Designing a nanobody against an acyl carrier protein

A phenylalanine juts from a helix of this Actinomycetes acyl carrier protein, with hydrophobic neighbours on one side and a row of acidic side chains on the other. It is the landmark of the site that a nanobody covers here. Every structure and outcome below is computed by a model, and none has been measured in the laboratory.

The target sequence: MDQAFVDTLRPHLRYLTPEQELRPEDRLRDLGLNSMQAIDLVFDLEDNCGVTLPDDQLTDANFETAGSLWAAVESARSASLQDAR

The starting nanobody: QGQLVESGGGLVQPGGSLRLSCADAGDLFSIALLAWYRQAPGKERELVARINTSGRTRYADFVKGRFTISRDNAKSTLYLQMNSLKPEDTAMYYCARWSPVNPGSYFDDYWGQGTRVTVSA

Predicted complex (target, then binder):
Amino acid sequence: MDQAFVDTLRPHLRYLTPEQELRPEDRLRDLGLNSMQAIDLVFDLEDNCGVTLPDDQLTDANFETAGSLWAAVESARSASLQDAR
Amino acid sequence: QGQLVESGGGLVQPGGSLRLSCADAGDLFSIALLAWYRQAPGKERELVARINTSGRTRYADFVKGRFTISRDNAKSTLYLQMNSLKPEDTAMYYCARWSPVNPGSYFDDYWGQGTRVTVSA
């Protein structure tokens, strides 16, 4: 997971302390990501990571863990580069 | 669940304006991510604009200041003000909602049936 993604995600994780490492297997809901923060995170990913998640990737499964969200971000970033050609 | 009902589409000349509305009877409207999408014949559905619960907005690059998304939570209505319309804006326009229907869920999506916009001389 790159640093821009981690820095974008961390402020939305209310229960993640500054000392804790964010790991791909960490469950975002257990770290305090609620529905309002998930909606704001969609916009922060656009602003800070340059990705717009497709409508079919706005799913609970993709927002389950830091790793699953990172995979959706990587997929959307790759698709965006293809479309920009 | 209530239905999303779009209205305000029609035939307009290039340079014209339309205001699309999307009414939702559900209690979850005020906490939902809302969006307008469009689909031209033979093309994939594409994002036009999104708006979050606090009124923060995101527009597709092709919009570039011509369209404005807004929401009125008291009326459970989403709007799209479309100005300076071009023939390439011709499409079926859909509203969409993502809301947390169940405790612990983030994104349950619901889509309207669409309203047609035609821009031609």

Residues are numbered sequentially along each chain, not by an antibody scheme. At the start, the binder's CDR2 loop surrounds that phenylalanine, target F43, and pairs its arginines with target D44, E46 and D47. CDR3 reaches a neighbouring patch that includes target A38, L58 and F63, while the framework meets target D55. Each trial alters the running best and is compared with it.

What happens when CDR3 takes the swap Y106N? Predicted affinity decreases, and the starting design stays. Binder Y106 lies against target R29, L33, N34, S35, A38, D60 and F63. It hydrogen bonds to the backbone of target L33, and its own backbone bonds to D60. With asparagine, the model cannot place the nanobody reliably. A short polar amide probably cannot fill the space that the ring occupies.

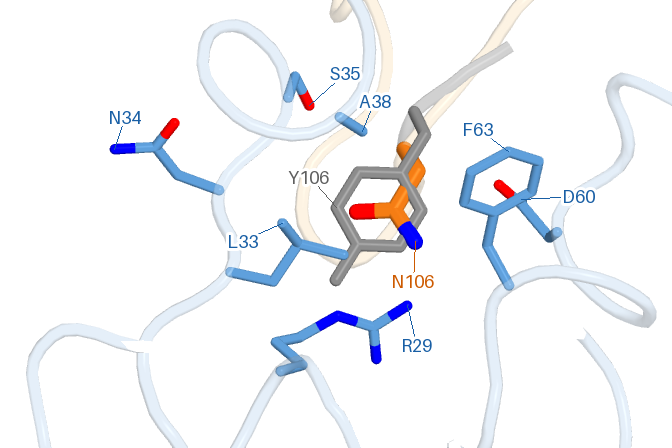
Y106N near target R29, L33, S35, D60 and F63, with the old side chain gray, the new one orange and target residues blue. Each close-up shows one of several predicted models, with close polar atoms joined by dashes; some don't hold up in repeat predictions, and the text doesn't count them.

How does the design fare with G104Y and Y106L together? The pair is predicted to be harmful and is dropped. Beforehand, binder G104 hydrogen bonds through its backbone to target R29, which the Y106 ring also touches. Afterward there is no dependable arrangement to inspect. Leucine is hydrophobic but lacks tyrosine's flat ring and hydroxyl, a plausible cause, although this trial does not separate the two swaps.

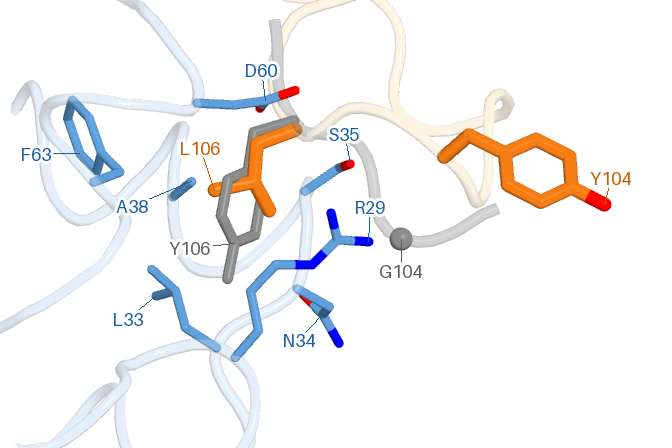
Y106L and G104Y near target R29, L33, S35, D60 and F63.

What comes of L34M in CDR1 with W98F in CDR3? Predicted affinity increases, and both swaps enter the running best. Binder position 34 has no lasting contact with the target as leucine or methionine. At binder position 98, phenylalanine rests on target D55 and L58, just as tryptophan does. The smaller ring may fit more comfortably, or methionine may settle the nanobody's interior, but the contacts do not explain the gain and neither swap can take sole credit.

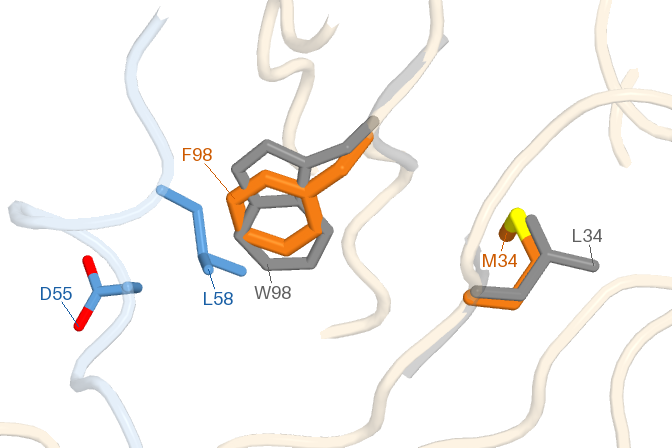
W98F and L34M, shown with target D55 and L58.

What if M34L restores the leucine while P100G alters CDR3? This variant scores below the running best and is set aside. Binder position 34 still makes no regular contact. Binder P100 presses against target S35, whereas glycine offers it a backbone hydrogen bond. Nearby, binder F98 loses its contacts with target D55 and L58, and binder F107 loses its backbone bond to target D60, which suggests a wider shift in the loop.

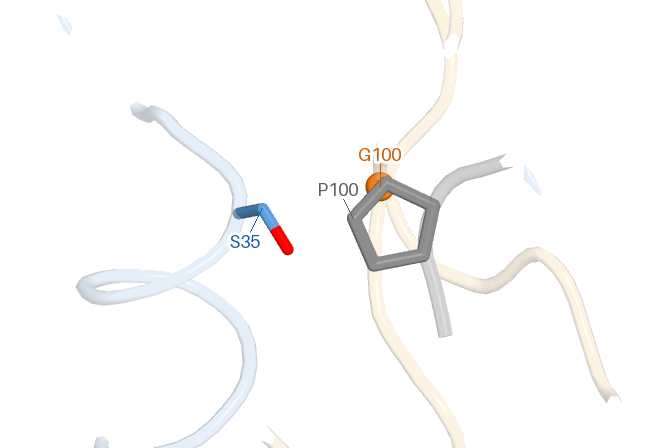
P100G beside target S35.

And what does P100G do alone? It is predicted to be deleterious, so proline stays. The glycine only grazes target S35, and binder F98 again comes away from target D55. This swap is therefore enough to cause a predicted loss even with binder M34 in place. Proline restricts the backbone where glycine frees it, so it may hold CDR3 in shape as well as supply a contact.

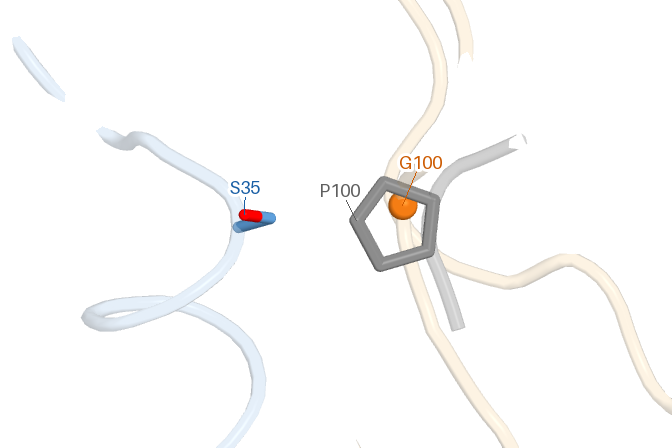
The single swap P100G, with target S35.

How does the model respond to Y106V? Predicted affinity decreases sharply, and the tyrosine is retained. In the running best, binder Y106 spans target R29, L33, N34, S35, A38 and F63, with hydrogen bonds to target L33 and D60. With valine, the model finds no convincing placement for the binder. This short, branched side chain has neither the reach nor the hydroxyl of tyrosine, and hydrophobic character alone appears insufficient here.

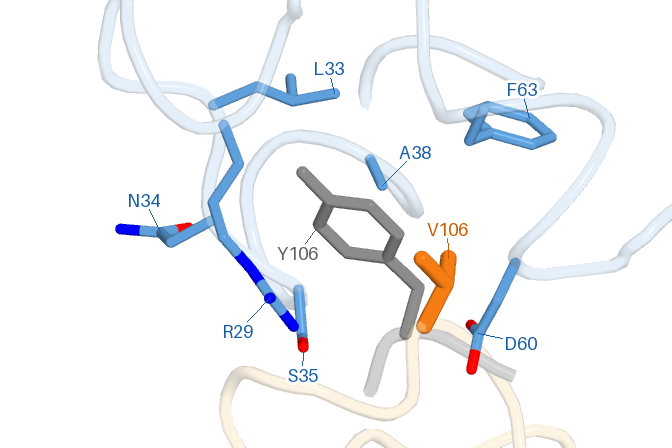
Y106V among target R29, L33, N34, S35, A38, D60 and F63.

What is the effect of S99G in CDR3? It is predicted to be beneficial and is carried forward. Neither serine nor glycine at binder position 99 stays in touch with the target, but binder F107 gains a contact with target I39. The benefit is presumably indirect: removing the side chain may let the loop bend so that an existing aromatic ring meets more of the hydrophobic helix face.

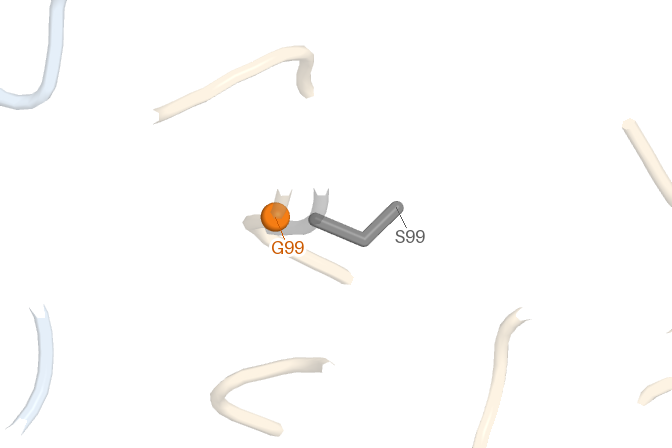
S99G, with no target residue close enough to be drawn.

Where does I51M in CDR2 leave the design? The nanobody is less likely to bind, by the model, and isoleucine stays. Either side chain only brushes target F43, yet with methionine, binder T53 loses its contact with target M36. The branched isoleucine may support the shape of CDR2 in a way that the longer, more flexible methionine does not.

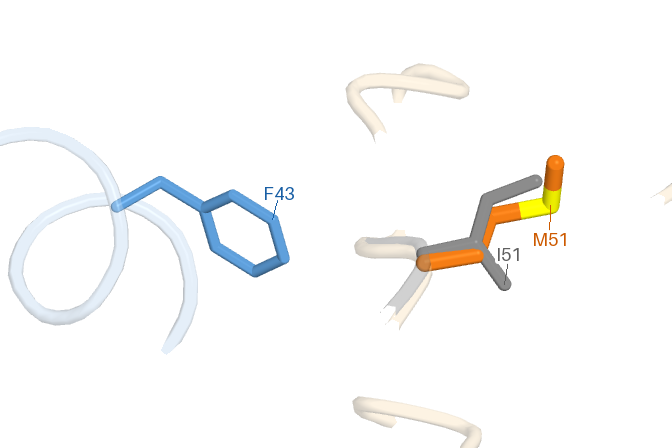
I51M near target F43.

What follows from N52G, one residue along in CDR2? The swap is predicted to be helpful and joins the running best. Binder N52 hydrogen bonds to target D40 and leans on target F43, while glycine makes only glancing contact with target I39 and F43. The nearby arginines rearrange. Binder R56 gains a hydrogen bond to the backbone of target D40, and binder R58 gains one to target T52 while giving up salt bridges to target E46 and D47. Glycine may give the loop room to settle around the protruding phenylalanine, and that fit seems to outweigh the lost bonds.

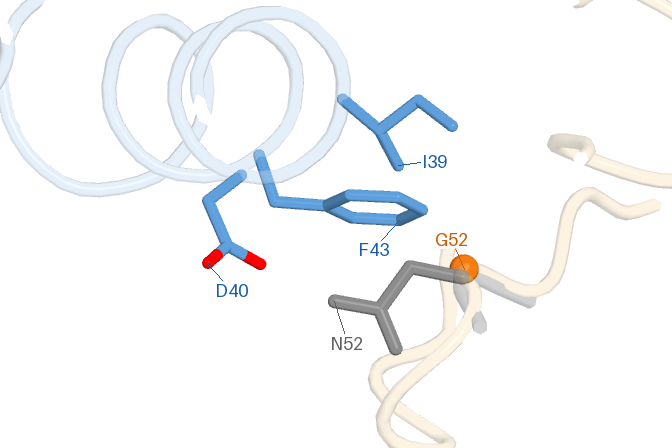
N52G with target I39, D40 and F43.

How do F98H and G104Q perform as a pair? They score below the running best and are not kept. Histidine at binder position 98 still meets target D55 and L58, and glutamine at 104 preserves the backbone bond to target R29. Binder P103 adds a backbone bond to R29, while binder L33 parts from target V42. A more polar ring may suit target L58 less well, but either swap could be responsible.

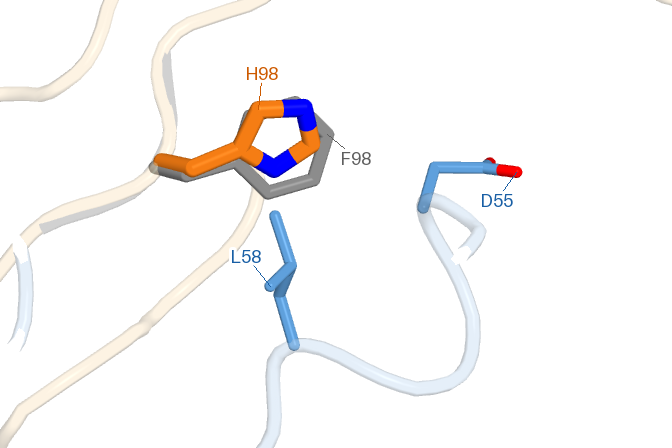
F98H beside target D55 and L58.

What about R58Q in CDR2 combined with S105K in CDR3? The combination is predicted to be very harmful and is discarded. Like the arginine, binder Q58 lies against target F43 and E46, but it hydrogen bonds to target E46 instead of target T52. Binder R50 loses its salt bridge to E46. Binder K105 rests on target D60, where serine only skims target R29, S35 and D60. Poorer charge pairing along the acidic helix is a reasonable explanation, though the lysine's share is unknown.

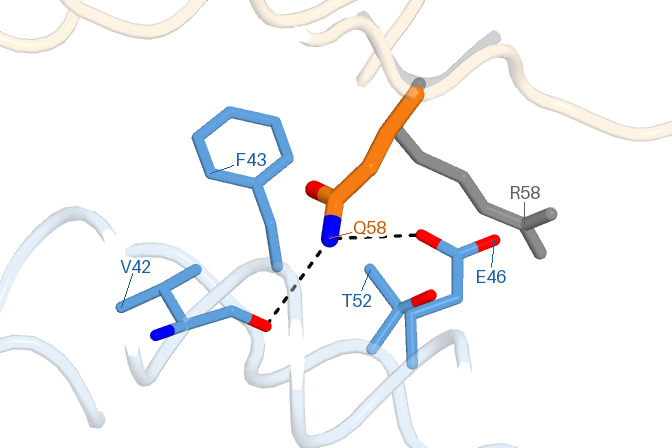
R58Q with target V42, F43, E46 and T52.

What does the CDR2 swap S54E bring? It is predicted to be neutral, and the running best is unchanged. Binder S54 sits at the fringe of the interface, just reaching target D40, and glutamate makes no consistent contact. An added negative charge might be expected to repel this acidic surface, but it probably points into solvent.

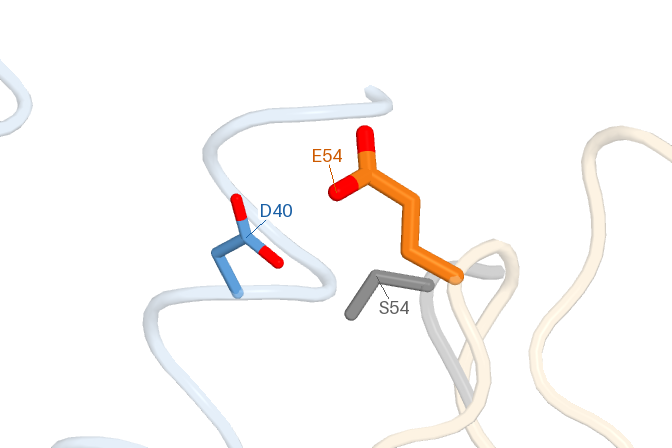
S54E near target D40.

How does G104Y behave on its own? It is predicted to be harmless, but brings no clear gain, so glycine stays. The backbone bond from binder G104 to target R29 gives way to a faint touch from tyrosine, while binder P103 forms a backbone bond to R29 that may compensate. This tolerance points toward Y106L as the trouble in the earlier pairing, although the surrounding design has changed since then.

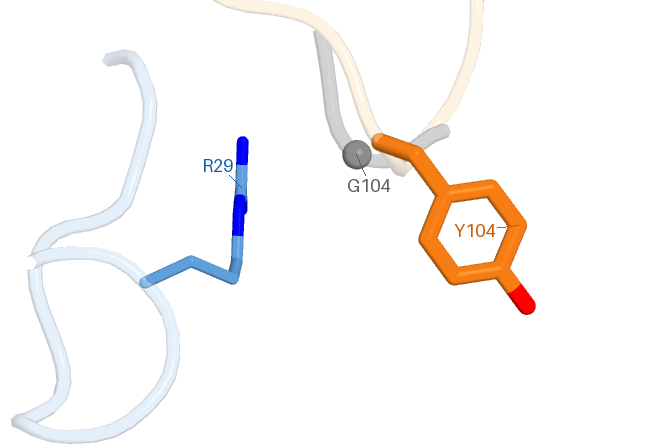
G104Y beside target R29.

What results when S54Y accompanies F98M? The design scores far below the running best, and neither swap is adopted. Binder Y54 lies on target M36, in place of serine's light touch on target D40, and binder M98 keeps the contacts with target D55 and L58. Salt bridges appear from binder R56 to target D40 and from binder R58 to target E46, along with a backbone bond from binder S105 to target S35. However, binder L33 leaves target V42, and binder F107 leaves target I39. The new polar bonds may be poor compensation for a looser hydrophobic fit, but the loss cannot be assigned to one swap.

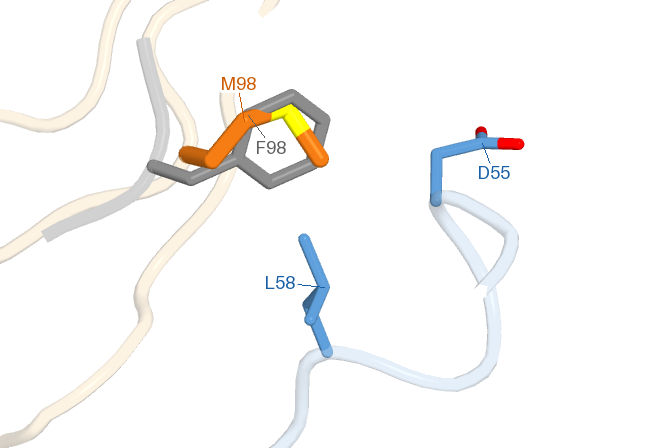
F98M with target D55 and L58.

What happens with P100R in CDR3? Predicted affinity stays about level, and proline is retained. Binder R100 sits against target S35 as proline does, although binder L33 loses its contact with target V42. Proline is thus not essential. Given the loss with glycine, this position may simply need a side chain that covers S35 or keeps the backbone from being too mobile.

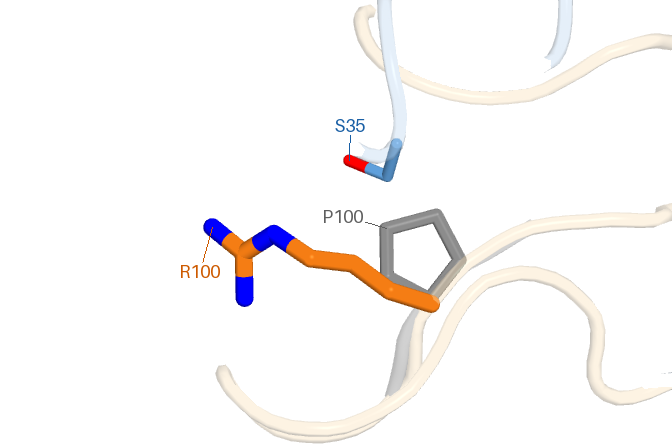
P100R beside target S35.

How does I31R in CDR1 turn out? It is predicted to be neutral and is not carried forward. Binder I31 only just reaches target M36 and I39, and arginine is in similarly slight contact with I39. Binder R58 loses its hydrogen bond to target T52 at no evident cost. Position 31 seems peripheral enough to accept a long, charged side chain.

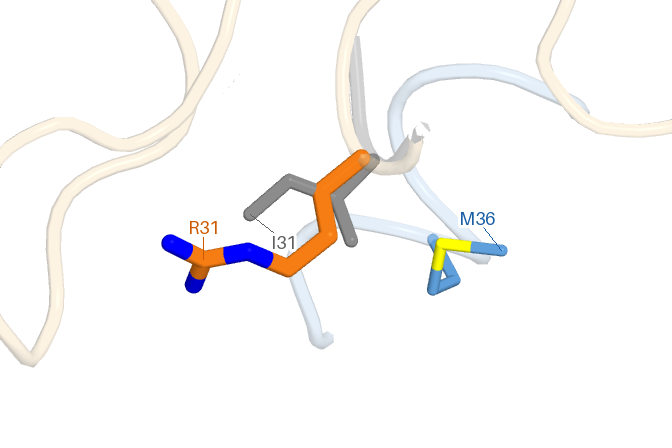
I31R near target M36.

What do R50K and S105R do together? They make the nanobody less likely to bind, by the model, and the running best stands. Binder K50 keeps the contact with target F43 and the salt bridge to target E46, but lacks arginine's hydrogen bond to the backbone of target L53. Binder R105 turns serine's marginal contact with target D60 into a salt bridge, and binder Y106 also gains contact with D60. Binder R58 trades its bond to target T52 for salt bridges to target E46 and D47, and binder L33 slips off target V42. Arginine's broad tip may link E46 and L53 in a way that lysine cannot, though neither swap is tested alone.

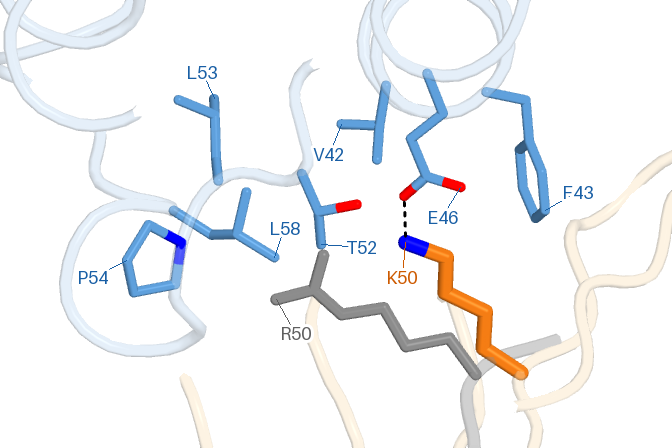
R50K with target F43, E46, T52, L53 and their neighbours.

The best design overall carries L34M, N52G, W98F and S99G. It scores far above the starting nanobody, and its interface is predicted with confidence.

Its sequence: QGQLVESGGGLVQPGGSLRLSCADAGDLFSIALMAWYRQAPGKERELVARIGTSGRTRYADFVKGRFTISRDNAKSTLYLQMNSLKPEDTAMYYCARFGPVNPGSYFDDYWGQGTRVTVSA

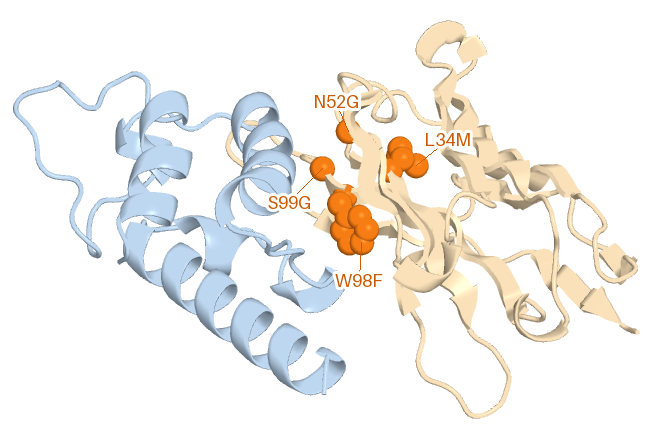
The whole final complex, with the target pale blue, the binder pale orange and the side chains that differ from the start as orange spheres.

So what does this target want from a binder? In CDR3, the predictions favor aromatic rings: tyrosine at 106 to cover the patch around target S35 and F63 and bond to the backbone of target L33, F107 against target A38, I39, L58 and F63, and F98 over target D55 and L58. That last preference is less certain, since F98 arrives together with binder M34. Binder position 100 does better with a side chain against target S35, whether proline or arginine.

Around target F43 and its acidic neighbours, the favored design keeps binder R50, R56 and R58, whose long side chains lie along the ring while their charged tips make salt bridges and hydrogen bonds. Binder L33 covers the adjacent hydrophobic surface, and framework Y37 and W111 meet target D55. Glycine is favored at binder positions 52 and 99, probably because it lets neighbouring residues fit, while positions 31, 54 and 104 tolerate the single swaps tried.

The predictions argue against a smaller, nonaromatic residue at binder position 106, glycine at 100 and methionine at 51. On the weaker evidence of paired swaps, they also discourage replacing binder R50 or R58, or putting histidine or methionine at 98. Extra salt bridges are no guarantee of higher predicted affinity on this acidic target, where the fit of the rings and loops appears to matter more.